# Substitutions in a Nanobody Against a DUF2262 Domain-Containing Protein

The site considered here poses a mixed chemical problem. Much of it is strand surface, where aliphatic and aromatic side chains offer greasy contact, but lysine, glutamate, aspartate and asparagine are interspersed among them. A binder must cover the greasy parts without burying a charge unpaired or setting like charges together. The target is a DUF2262 domain-containing protein from unclassified Clostridium, and the binder is a nanobody. All structures and binding effects described below are computed predictions; none has been measured. Residues are numbered sequentially along each chain.

Target sequence: MLNDLKYFADNTWNQALNIDNKIVEITIQGTKEAPAELYLHLAEKVISDVDNYLYKAQKQLDTWNLAQSCTPQISSFYFGDYGYGNGKDMNGGFTVSFSDSDQHTMHTVKFDMHNIPIGYEMWFA

Starting nanobody: QVQLQESGGGLVQPGGSLRLSCAASGTTVSQTILGWYRQAPGKERELVASILISGPTAYAESVEGRFTISRDNVKNTLYLQMNSLKPEDTAMYYCRDEVTESWGQGTQVTVSS

In the starting model, binder L52 and P56 lie against target F8, S54 hydrogen-bonds to target E25, and binder R96 sits near target K6, a like charge. This nanobody is the first working design.

## 1. T28R + E98D

T28 is in CDR1 and E98 in CDR3; neither has a steady target contact. Once T28R + E98D is introduced, the binder is predicted to become neither tighter nor weaker, and the working design stays as it was. R28 only grazes target Q103, and D98 still touches nothing steadily. The new side chains add little contact, which probably explains the small effect.

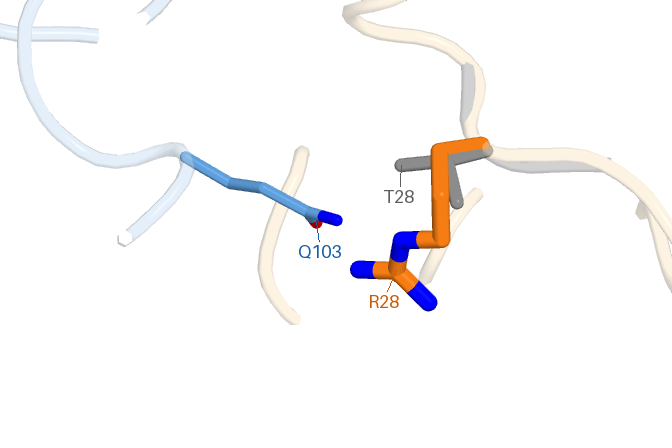
T28R with target residue Q103, the old binder laid onto the new pose; the old side chain is gray, the new one orange and the target blue. Throughout, dashed lines are the polar contacts of just the one model drawn; the discussion ignores those that don't recur across predictions.

## 2. L52M + A58I

Both residues are in CDR2. L52 rests against target F8, N14 and E25, while A58 touches F8. Grafting L52M + A58I onto the working design is predicted to loosen its grip on the target, so the pair is not kept. The model gives no reliable pose from which to read new contacts. Extra bulk at 58 may crowd F8, but the two effects cannot be separated.

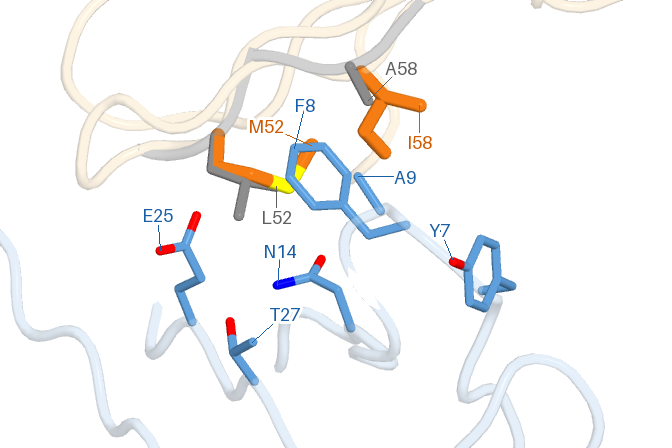
L52M + A58I laid onto the earlier design's pose, with target residues Y7, F8, A9, N14, E25 and T27.

## 3. Q31R

Q31, in CDR1, lies against target I74. Swap in Q31R and the binder is expected to end up binding just like the working design, which is retained. R31 keeps the I74 contact, and binder I33 now reaches target E25. Arginine's long aliphatic portion can plausibly replace glutamine against isoleucine, giving little net change.

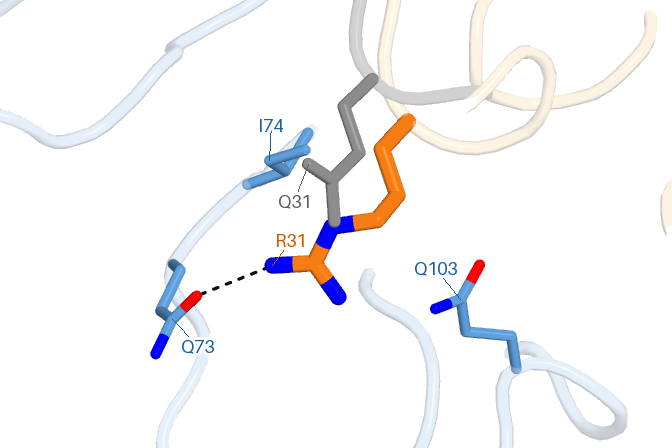
Q31R with target residues Q73, I74 and Q103.

## 4. L52R

This substitution returns to L52 and its contacts with target F8, N14 and E25, now on its own. With L52R applied, binding to the target is presumably reduced, and leucine stays. No dependable pose shows where R52 goes. Arginine could in principle attract E25, but that evidently does not compensate in the prediction; the likely cost is a charge in place of a greasy side chain beside F8.

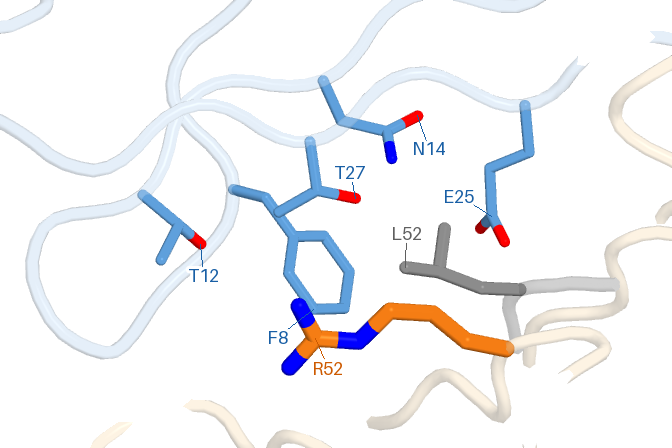
L52R with target residues F8, T12, N14, E25 and T27.

## 5. I33N + S50W

I33, in CDR1, lightly touches target N14, A16 and E25; S50, in CDR2, just reaches F8. Once I33N + S50W is introduced, the binder is predicted to become tighter, and this mutant is the new working design. N33 hydrogen-bonds to N14 and rests on A16, while W50 spreads over K6, F8 and N14. Elsewhere, binder Y37 hydrogen-bonds to K6, E98 forms a salt bridge with K6, and V99 meets A16; the backbone hydrogen bond from I53 to E25 is lost. The broad aromatic surface of W50 probably helps, though this pair alone cannot divide the credit.

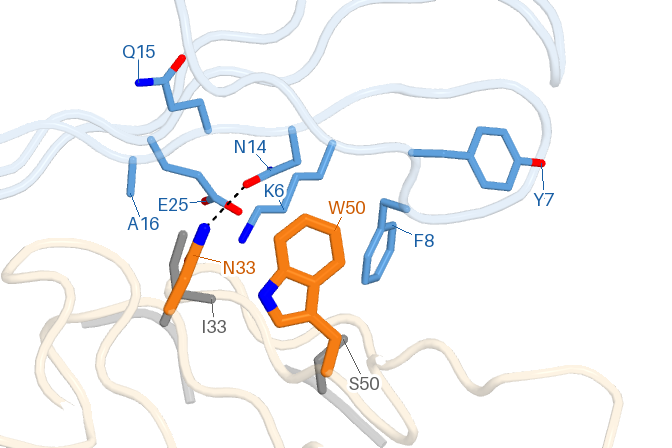
I33N + S50W with target residues K6, Y7, F8, N14, Q15, A16 and E25.

## 6. P56W

P56, in CDR2, lies against target F8. Grafting P56W onto the working design is predicted to loosen its grip on the target severely, so proline remains. The model offers no trustworthy pose for W56. Two aromatic rings might have been expected to stack, but tryptophan is far larger than proline and probably does not fit here.

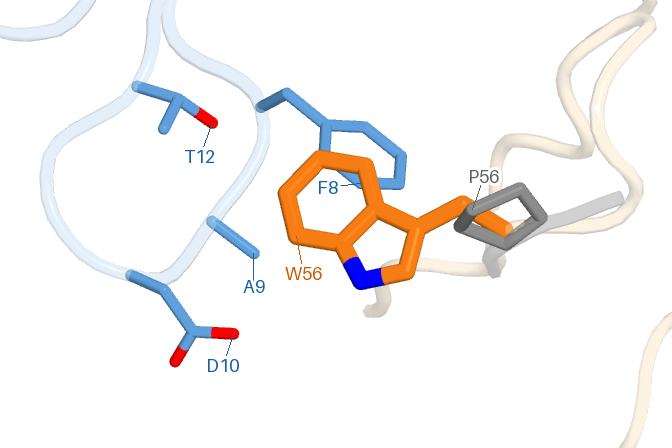
P56W laid onto the earlier design's pose, with target residues F8, A9, D10 and T12.

## 7. S54D + T57S

S54, in CDR2, hydrogen-bonds to target E25 through both backbone and side chain, and nearby T57 makes slight contact with F8. Swap in S54D + T57S and the binder is expected to end up much weaker; the working design is unchanged. No reliable pose is available. Aspartate would place a negative charge near negative E25, a likely source of repulsion, though the share due to T57S is unknown.

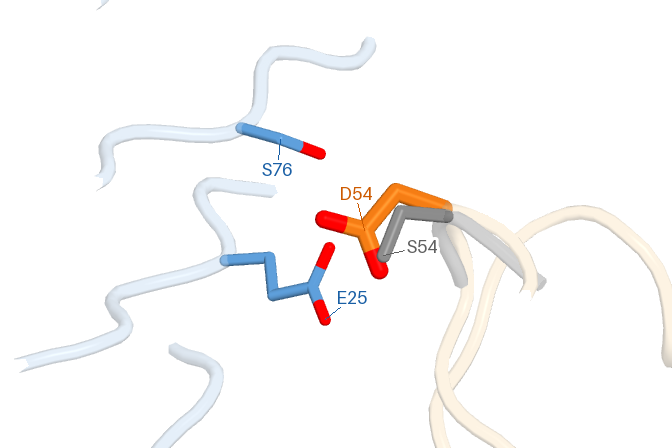
S54D laid onto the earlier design's pose, with target residues E25 and S76.

## 8. N33V + E98T

N33 hydrogen-bonds to target N14 and touches A16; E98, in CDR3, forms a salt bridge with K6. With N33V + E98T applied, binding to the target is presumably reduced by a large margin, and both original residues stay. The new pose is too uncertain to interpret. Valine cannot make the side-chain hydrogen bond, and threonine carries no charge to pair with lysine, so either loss could contribute.

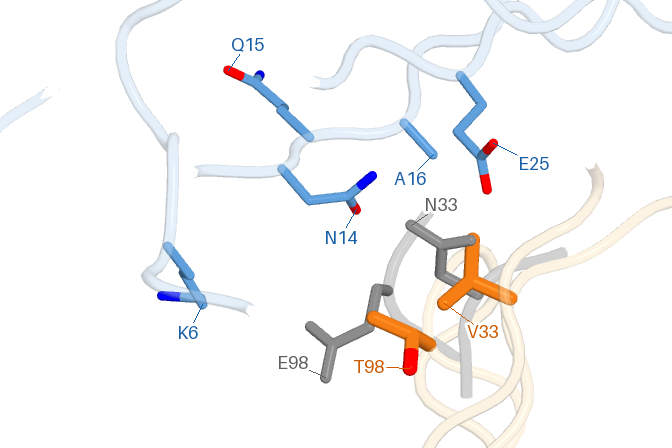
N33V + E98T with target residues K6, N14, Q15, A16 and E25.

## 9. A58S

A58, in CDR2, touches target F8 through its small methyl group. Once A58S is introduced, the binder is predicted to become tighter, and serine is carried forward. S58 keeps the F8 contact and its side chain adds a hydrogen bond to the backbone of F8. That gain, at almost no cost in size, is the probable reason.

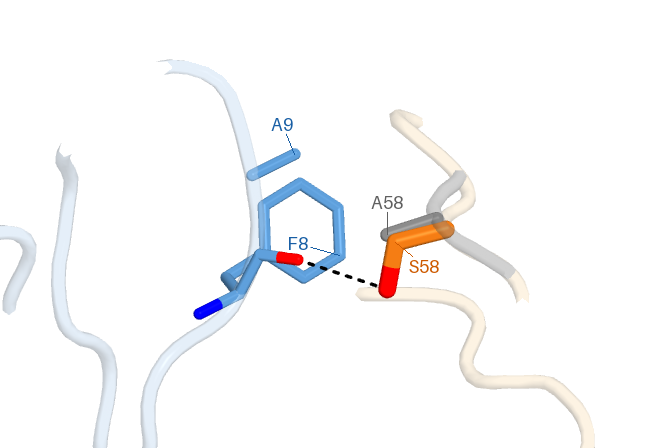
A58S with target residues F8 and A9.

## 10. W50S

W50 covers target K6, F8 and N14. This substitution restores the original serine while leaving N33 in place. Grafting W50S onto the working design is predicted to loosen its grip on the target, so tryptophan stays. S50 touches only F8. The lost contact area likely accounts for the drop, and the result suggests that W50 itself contributes to the working design.

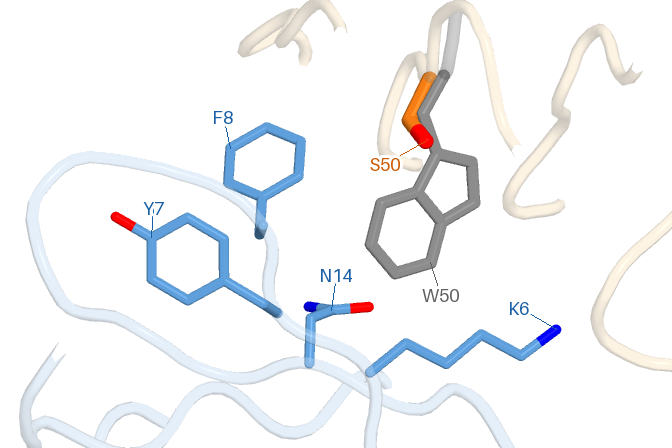
W50S with target residues K6, Y7, F8 and N14.

## 11. V99I

V99, in CDR3, sits against target A16 and N18. Swap in V99I and the binder is expected to end up stronger, making this mutant the new working design. I99 keeps both contacts and adds L17 and I23. The additional carbon probably lets the side chain bury more greasy surface.

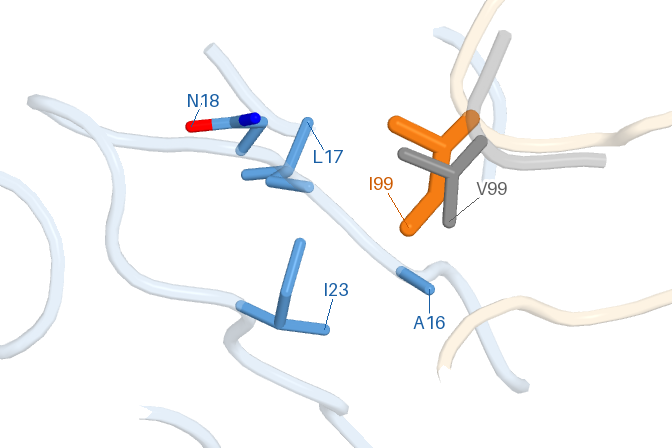
V99I with target residues A16, L17, N18 and I23.

## 12. T57N + I99L

T57 makes only slight contact with target F8, whereas I99 touches A16, L17, N18 and I23. With T57N + I99L applied, binding to the target is presumably much reduced, and neither substitution is kept. No pose is firm enough to show new contacts. Leucine is as greasy as isoleucine but branches differently, so shape may matter at 99; T57N could equally be involved.

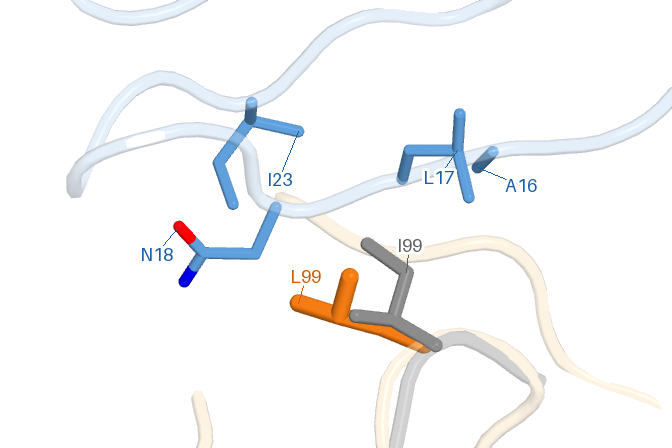
I99L laid onto the earlier design's pose, with target residues A16, L17, N18 and I23.

## 13. L52S + S58K

L52 now rests on target F8 and N14, and S58 touches F8 while hydrogen-bonding to its backbone. Once L52S + S58K is introduced, the binder is predicted to become far weaker, and the working design stands. The modelled pose is unreliable. Serine gives up greasy surface at 52, and lysine brings length and charge to 58; either change could hurt.

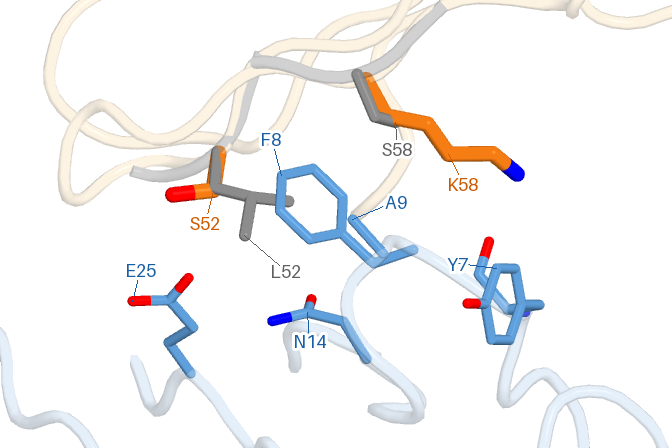
L52S + S58K laid onto the earlier design's pose, with target residues Y7, F8, A9, N14 and E25.

## 14. Q31R + E101D

Q31 lies against target I74, and E101, in CDR3, sits near D4, a like charge. Grafting Q31R + E101D onto the working design is predicted to improve its grip on the target, so both substitutions are carried forward. R31 keeps the I74 contact, D101 has no steady one, and Y37 loses its hydrogen bond to K6. Relief of repulsion at D4 is a plausible cause, but the pair leaves the credit unresolved.

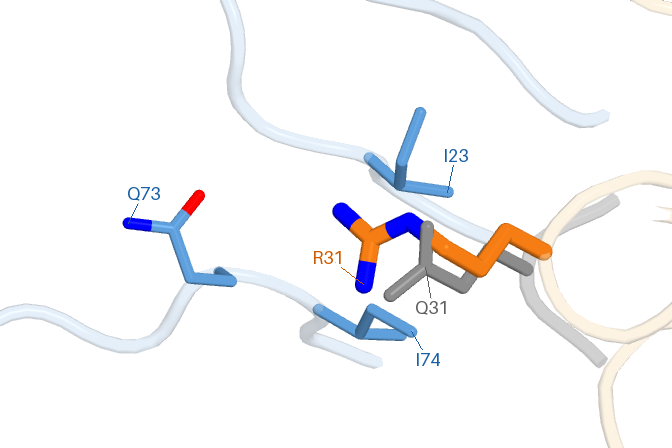
Q31R with target residues I23, Q73 and I74.

## 15. L52H + S58F

L52 contacts target F8 and N14; S58 touches F8 and hydrogen-bonds to its backbone. Swap in L52H + S58F and the binder is expected to end up much weaker, leaving the working design in place. No trustworthy pose emerges. Phenylalanine cannot supply the side-chain hydrogen bond of S58 and is much bulkier, while histidine is more polar than leucine. The two effects remain entangled.

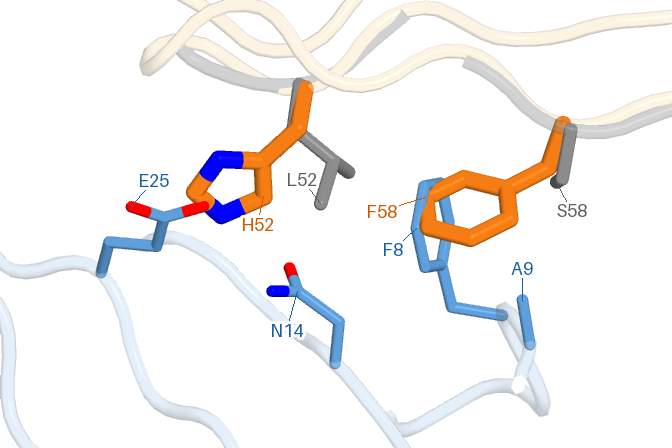
L52H + S58F laid onto the earlier design's pose, with target residues F8, A9, N14 and E25.

## 16. R31K + I99F

R31 lies against target I74, and I99 against A16, L17, N18 and I23. With R31K + I99F applied, binding to the target is presumably reduced sharply, and the working design is retained. The new contacts cannot be read with confidence. Lysine preserves the positive charge at 31, so the larger, flat ring at 99 is the more obvious suspect, though not a proven one.

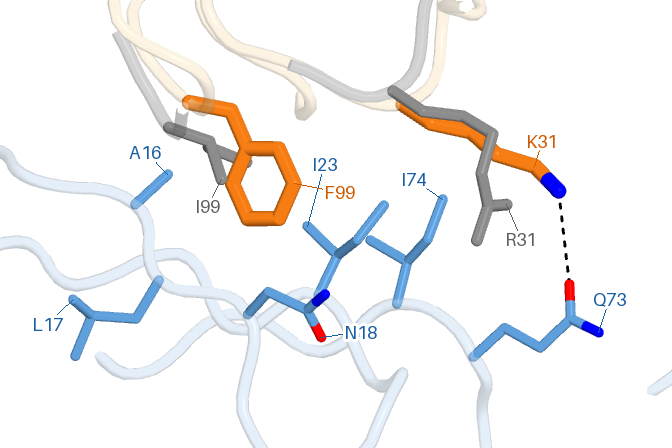
R31K + I99F with target residues A16, L17, N18, I23, Q73 and I74.

## The final design

The overall best is the mutant from section 14, combining Q31R, I33N, S50W, A58S, V99I and E101D. It is predicted to bind far better than the starting nanobody, with moderate confidence in its modelled interface.

Final nanobody: QVQLQESGGGLVQPGGSLRLSCAASGTTVSRTNLGWYRQAPGKERELVAWILISGPTSYAESVEGRFTISRDNVKNTLYLQMNSLKPEDTAMYYCRDEITDSWGQGTQVTVSS

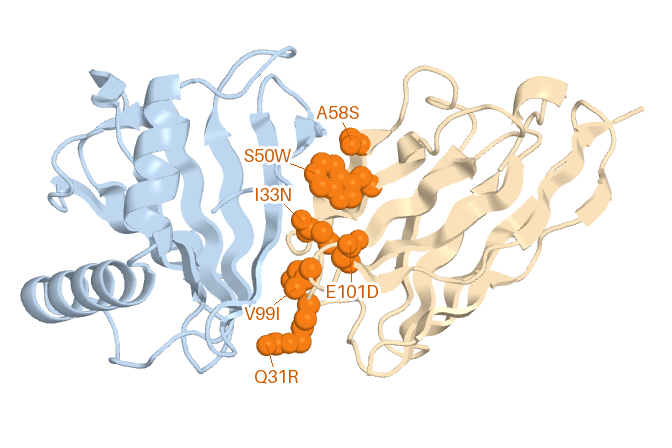
The whole final complex, with the target pale blue, the binder pale orange and the side chains that differ from the start shown as orange spheres.

## What this target wants from a binder

The predictions favor greasy contact supported by a few well-placed polar groups. Position 50 favors tryptophan, which covers K6, F8 and N14; reverting it alone weakens predicted binding. Position 52 favors leucine against F8 and N14: arginine alone is unfavorable, and every pair replacing this leucine also fares worse. Position 99 favors isoleucine over valine, facing A16, L17, N18 and I23; leucine and phenylalanine appear only in unfavorable pairs.

Small residues suit the stretch near F8. Serine at 58 improves on alanine by adding a hydrogen bond, and proline at 56 should not become tryptophan. Serine at 54 pairs with E25, where an added acid is a likely risk. Asparagine at 33, bonded to N14, and glutamate at 98, paired with K6, look worth keeping, though their individual contributions are not isolated. Arginine at 31 is neutral alone in the starting background, and its later benefit is shared with aspartate at 101. Above all, avoid bulk at 56, charge at 52 and, more tentatively, acids close to D4 or E25.